Mutating a minibinder against a Kp4 domain protein

The target is the killer toxin Kp4 domain-containing protein from Emmonsia crescens, or possibly one domain of it.

Target sequence: MKLSVVLPLVFALFAASENANRNCWGDGKCQQHGCQLEVLKKKIYGKKGGLFKIWKEGTELACCGDGEERLCAYTEKDMSMTDVTGALVNLLELGCRRCGQYDGLIIKA

Starting binder sequence: QDAAVDPATEAQLKEYEAQLEKYEEKLKKNPSDVKTKRKVAKIAKKVEKQGKPSKSRARVVKKLEKLMDRMMA

All structures here are computed, and whether a mutation strengthens, weakens or maintains binding is predicted rather than measured.

Trial 1 is K45N. Each trial is compared with the reference, the best design so far, which at first is the starting binder. Binder Lys45, on helix 2, forms a salt bridge with target Asp83. Compared with the reference, K45N produces looser predicted binding. Asn45 still reaches Asp83, but through a neutral hydrogen bond, which is probably a poor substitute for a pair of opposite charges.

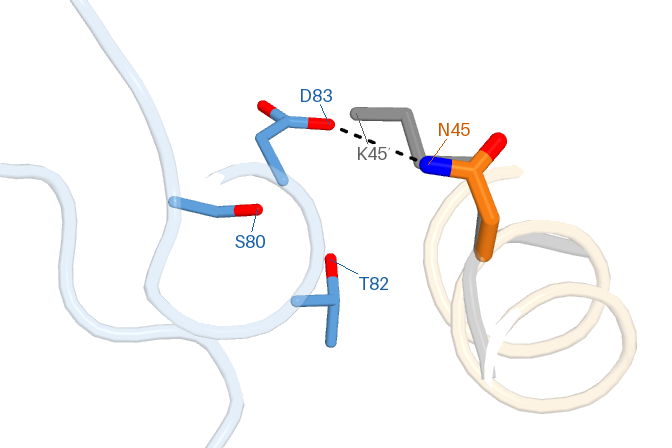
K45N beside target Ser80, Thr82 and Asp83, with the old side chain in gray, the new one in orange and target residues in blue. Only one of the repeated predictions is pictured each time, with dashes for its possible hydrogen bonds; the description keeps to bonds found in a majority of the models.

Trial 2 is R57S. Binder Arg57, on helix 3, only grazes target Phe52. The mutation is predicted to be unfavorable for binding. Ser57 makes no lasting contact with the target. So little contact is lost that it hardly explains the result, and the arginine may contribute through its charge or its support of the helix.

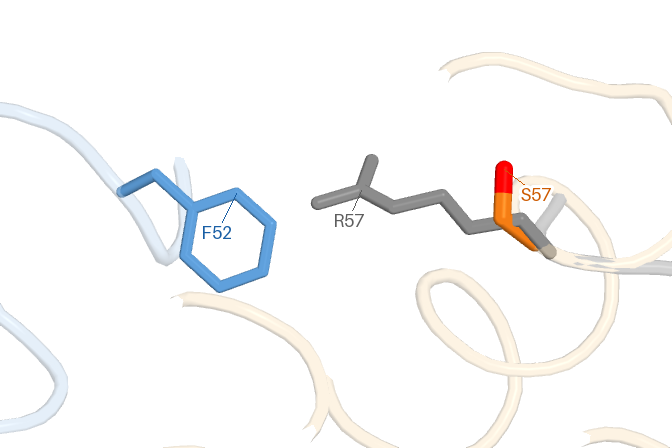
R57S with target Phe52.

Trial 3 is M71L. Binder Met71, near the end of helix 3, brushes target Lys41, Thr85 and Val89. In the model, the M71L variant engages the target less strongly than the reference does. Leu71 keeps only the faint contact with Lys41. Leucine is also hydrophobic, but it is shorter and branched, so it probably cannot follow methionine toward Thr85 and Val89.

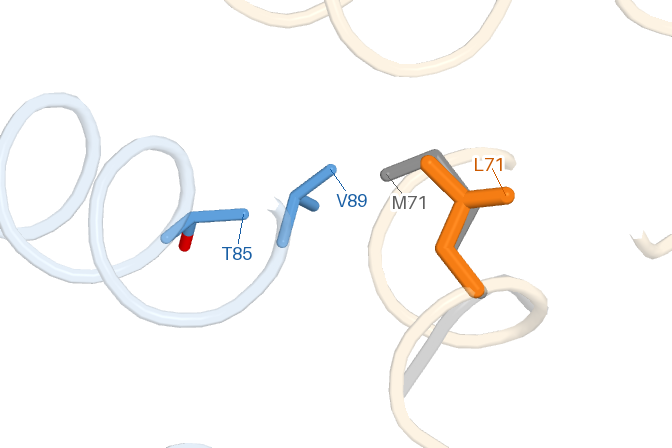
M71L with target Thr85 and Val89.

Trial 4 is E48L. Binder Glu48, on helix 2, lies against target Phe52 and hydrogen-bonds to target Ser80, while sitting near the like charge of target Asp83. With E48L, predicted affinity falls far below that of the reference. The model cannot place this variant on the target with confidence. Leucine removes a possible repulsion and could suit an aromatic neighbor, but its side chain cannot hydrogen-bond to Ser80, and that loss seems to count for more.

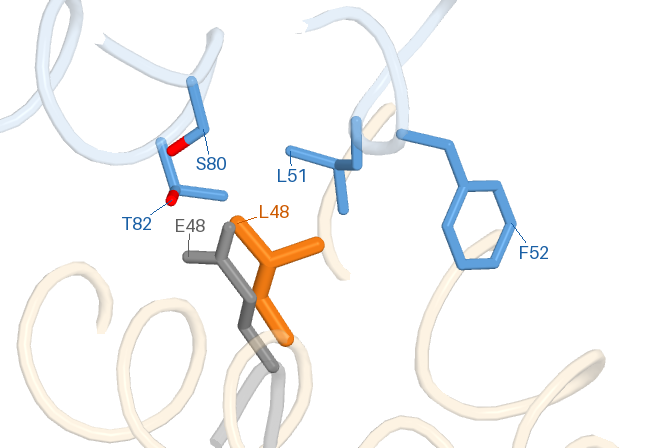
E48L with target Leu51, Phe52, Ser80 and Thr82.

Trial 5 is M72E. Binder Met72, at the end of helix 3, rests against target Lys41, Tyr45 and Thr85. The binder's modelled hold on the target becomes much looser. No reliable bound arrangement emerges. A glutamate might seem a natural partner for Lys41, but methionine offers these residues a nonpolar surface, and partly burying a carboxylate there probably costs more than a charge pair could repay.

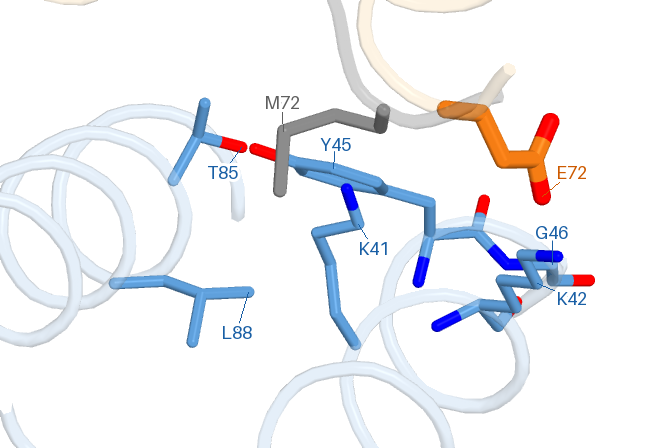
M72E with target Lys41, Lys42, Tyr45, Gly46, Thr85 and Leu88.

Trial 6 is R57I, returning to the binder arginine that skims target Phe52. Relative to the reference, R57I gives much looser predicted binding. The variant's position on the target is uncertain, and the original light contact does not explain so large a drop. Serine and isoleucine both remove a positive charge and both favor helices less than arginine does, so either property could be involved.

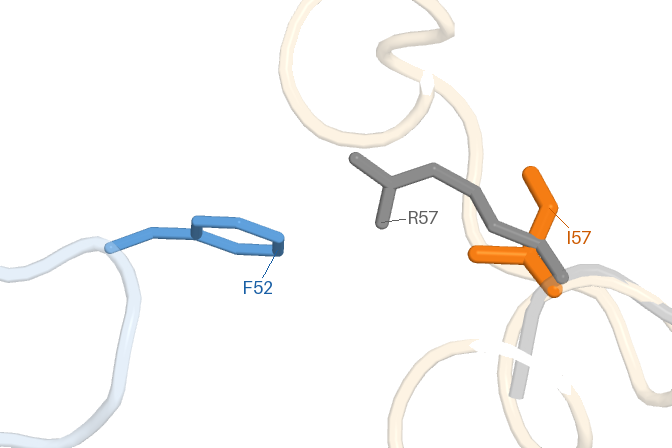
R57I with target Phe52.

Trial 7 is M72K, again replacing the binder methionine that meets target Lys41, Tyr45 and Thr85. The computed effect on binding is strongly unfavorable. The model finds no convincing complex. Lysine is long and flexible like methionine, but ends in a charge that could be repelled by Lys41. Since glutamate also fares badly, the simpler inference is that this site resists a charge of either sign.

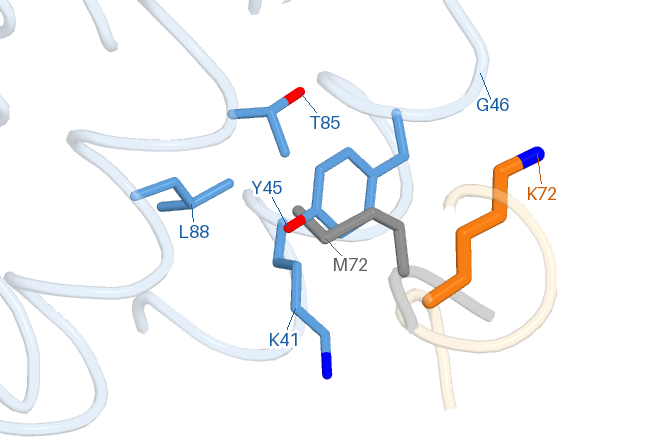
M72K with target Lys41, Tyr45, Gly46, Thr85 and Leu88.

Trial 8 is M68E. Binder Met68, on helix 3, nestles among target Tyr45, Leu51 and Thr85. The M68E variant is predicted to engage the target far less strongly than the reference. It has no dependable binding geometry. An aromatic ring, a leucine and a threonine make a largely nonpolar setting, where a glutamate would probably shed water without finding a countercharge.

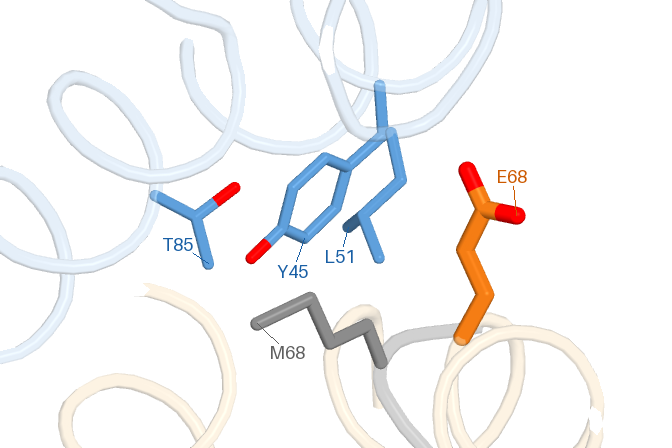
M68E with target Tyr45, Leu51 and Thr85.

Trial 9 is M68F, at the same binder methionine between target Tyr45, Leu51 and Thr85. Predicted affinity improves over the reference. Phe68 keeps those same partners, so the gain probably comes from a better fit: a broad, rigid ring can cover more of this nonpolar patch than a thin, flexible chain. M68F is carried forward, and this design becomes the reference.

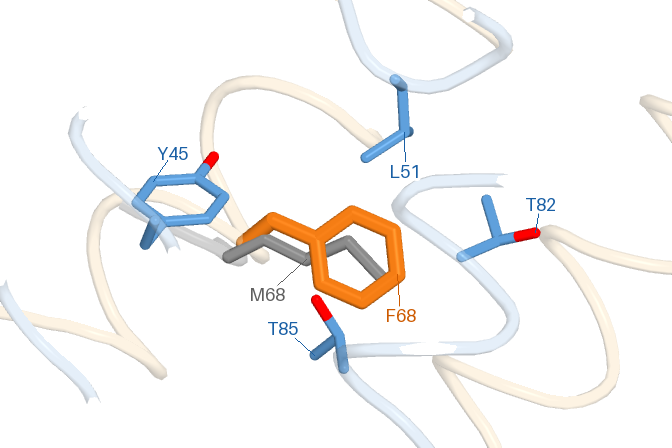
M68F with target Tyr45, Leu51, Thr82 and Thr85.

Trial 10 is D69W. Binder Asp69, on helix 3, hydrogen-bonds to target Tyr45, with one link involving the backbone. The change loosens the binder's predicted hold on the target. Trp69 leans against Tyr45, and binder Leu64 picks up contact with target Leu51, but the hydrogen bonding is gone. Added nonpolar contact apparently does not make up for that polar link, even though Tyr45 welcomes an aromatic ring from neighboring binder position 68.

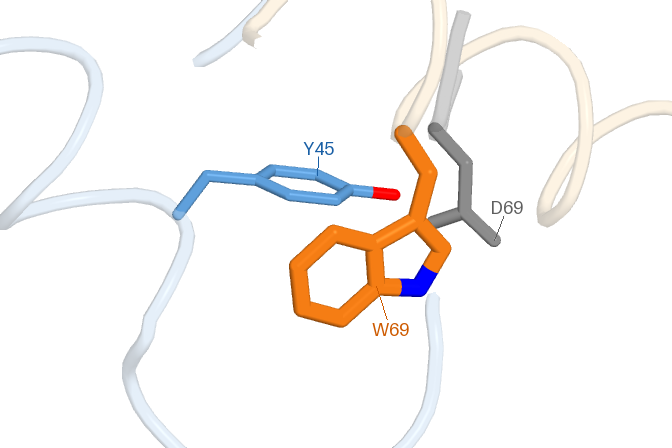
D69W with target Tyr45.

Trial 11 is K37R. Binder Lys37, on helix 2, lies along target Val89. Set against the reference, K37R produces much looser computed binding. Arg37 retains the Val89 contact, but its positive charge now comes close to target Lys41. Repulsion is the likely cause: the swap conserves charge, yet the longer side chain delivers it to a different place.

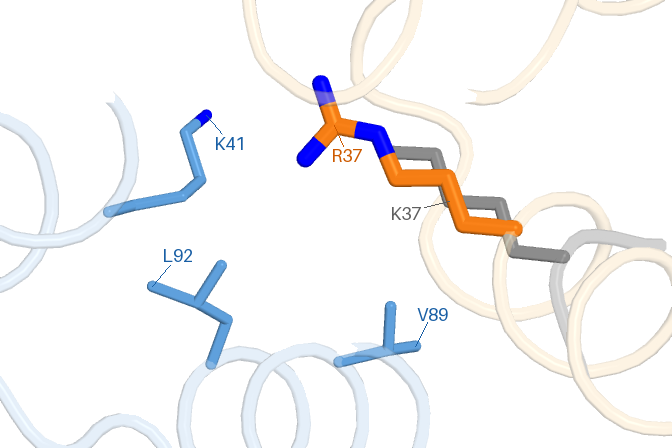
K37R with target Lys41, Val89 and Leu92.

Trial 12 is E48V, replacing the binder glutamate that touches target Phe52 and hydrogen-bonds to target Ser80 near Asp83. For binding to the target, the prediction is highly unfavorable. The model settles on no trustworthy placement. Valine is short and less suited to a helix, but helix-friendly leucine also does very badly here, which points to their shared lack of a polar group for Ser80.

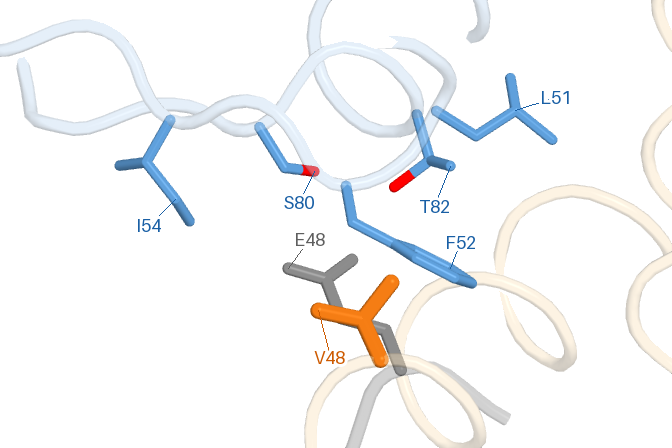
E48V with target Leu51, Phe52, Ile54, Ser80 and Thr82.

Trial 13 is K45M. In the reference, binder Lys45 both lies against target Asp83 and forms a salt bridge with it. The K45M variant is expected to engage the target much less strongly than the reference. Its bound position is unresolved. Methionine keeps much of lysine's shape and drops the charge. Together with K45N, this suggests an order of preference opposite Asp83: a salt bridge first, a neutral hydrogen bond next, and a nonpolar side chain last.

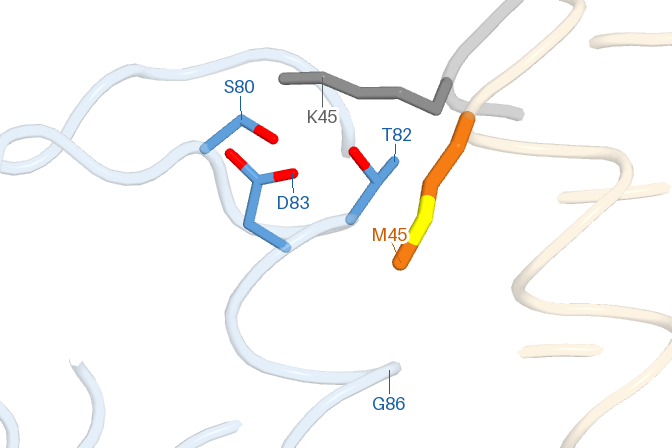
K45M with target Ser80, Thr82, Asp83 and Gly86.

Trial 14 is M72L, at the binder methionine that contacts target Lys41, Tyr45 and Thr85. Computed affinity is diminished versus the reference. Leu72 keeps Tyr45 and Thr85 but loses Lys41. Elsewhere, binder Leu64 gains contact with target Leu51, and binder Glu65 gains a backbone hydrogen bond with target Tyr45, without offsetting the loss. The penalty is milder than those seen for glutamate and lysine, consistent with a site that prefers a nonpolar side chain with methionine's reach.

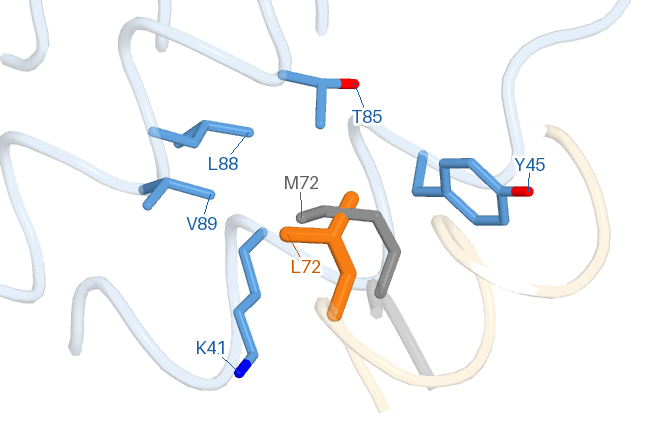
M72L with target Lys41, Tyr45, Thr85, Leu88 and Val89.

Trial 15 is A41V. Binder Ala41, on helix 2, makes only glancing contact with target Gly86. The binder's predicted hold on the target tightens. Val41 sits firmly against Gly86, and binder Leu64 gains contact with target Leu51. Glycine has no side chain and leaves a shallow hollow on the target helix, which valine probably fills better than alanine. The Leu64 contact also appears in variants that do worse, so it is a less likely explanation. A41V joins M68F in the new reference.

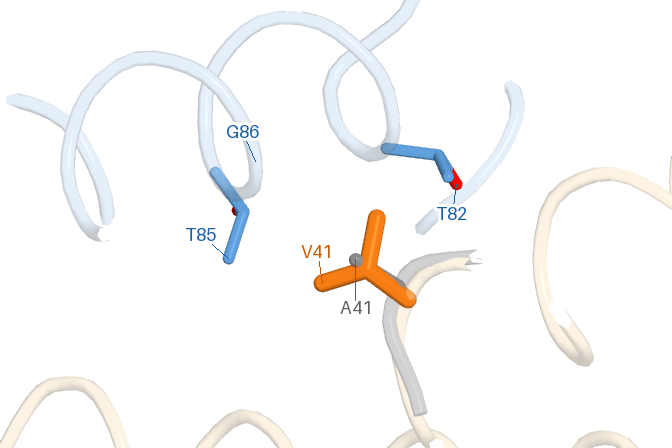
A41V with target Thr82, Thr85 and Gly86.

Trial 16 is K26Q. Binder Lys26, on helix 1, has no persistent contact with the target. Compared with the reference, K26Q gives roughly equivalent predicted binding. Gln26 also stays clear of the target, so the lost charge seems to matter little. The mutation is not kept.

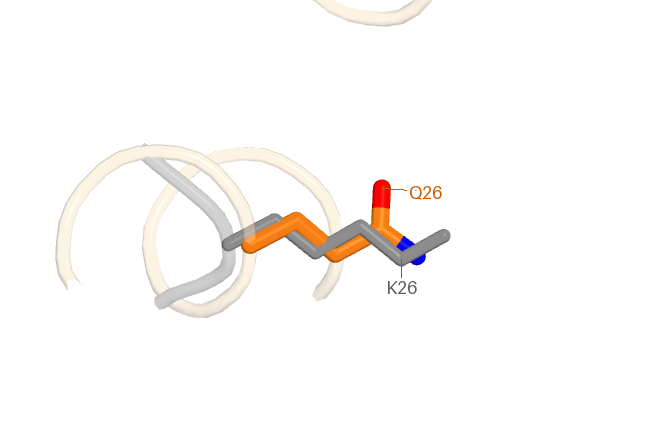
K26Q, with no target residue near enough to draw.

Trial 17 is F68L. In the current reference, binder Phe68 touches target Tyr45, Leu51, Thr82 and Thr85. The modelled effect on binding is unfavorable. Leu68 holds on to Leu51 alone. Being hydrophobic is apparently not enough here, and the side chain probably also needs the size to span from Leu51 to Tyr45 and the threonines.

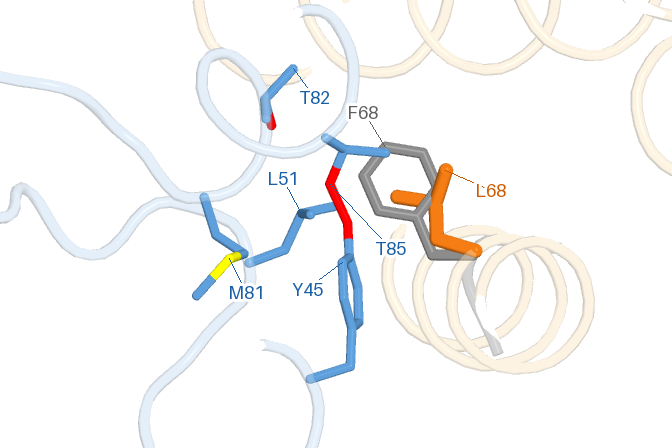
F68L with target Tyr45, Leu51, Met81, Thr82 and Thr85.

Trial 18 is K22E. Binder Lys22, on helix 1, makes no sustained contact with the target. The K22E variant is predicted to engage the target about as strongly as the reference. Glu22 is likewise out of contact, which probably explains why even a charge reversal goes unnoticed. The reference stands.

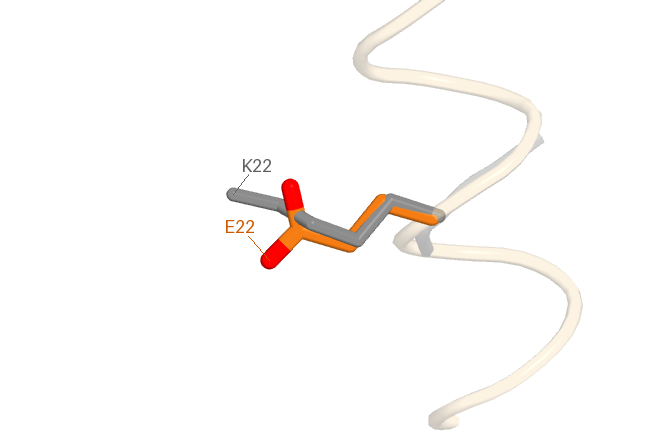
K22E, with no target residue within drawing range.

The best design overall carries M68F and A41V. It is predicted to bind far better than the starting binder, and its interface is modelled with confidence.

Final binder sequence: QDAAVDPATEAQLKEYEAQLEKYEEKLKKNPSDVKTKRKVVKIAKKVEKQGKPSKSRARVVKKLEKLFDRMMA

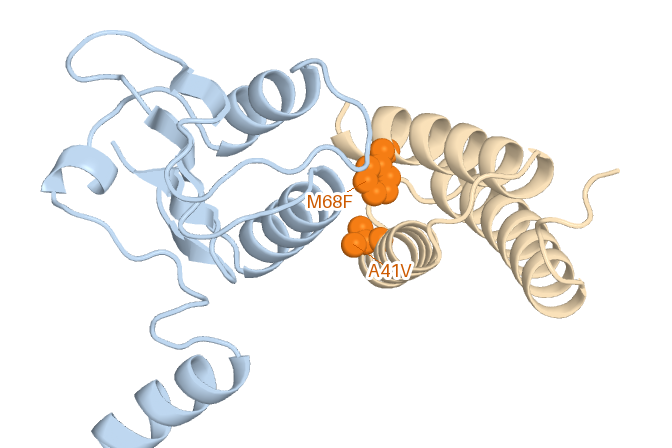
The final complex, with the target in pale blue, the binder in pale orange and the side chains that differ from the start as orange spheres.

Against this target, the predictions favor a binder that presents helices 2 and 3, with well-fitted nonpolar side chains supported by specific polar links. On helix 3, they favor a large aromatic residue at position 68, spanning target Tyr45, Leu51, Thr82 and Thr85, and a long, uncharged methionine at 72, against target Lys41, Tyr45, Thr85 and Leu88. Binder Asp69 adds hydrogen bonding to target Tyr45. On helix 2, they favor a compact valine at 41 over target Gly86, a positive lysine at 45 for target Asp83, and a glutamate at 48 that can both touch target Phe52 and hydrogen-bond to target Ser80. Binder Lys37, Arg57 and Met71 are also preferred to the replacements tried, although the reason for Arg57 is unclear.

The remaining modelled contacts are untested by mutation: binder Val34 with target Glu93, binder Arg38 with target Asn90, binder Ala44 with target Thr82, binder Val47 and Val61 with target Phe52, and binder Leu64 and Glu65 with target Leu51.

The predictions argue against glutamate at binder position 68, a charge of either sign at 72, and the shorter reach of leucine at 68, 71 or 72. They also disfavor trading the polar groups at 45, 48 or 69 for hydrophobic ones, and placing an arginine at 37, where it approaches target Lys41. Binder positions 22 and 26, away from the interface, tolerate the changes tried but offer no predicted gain.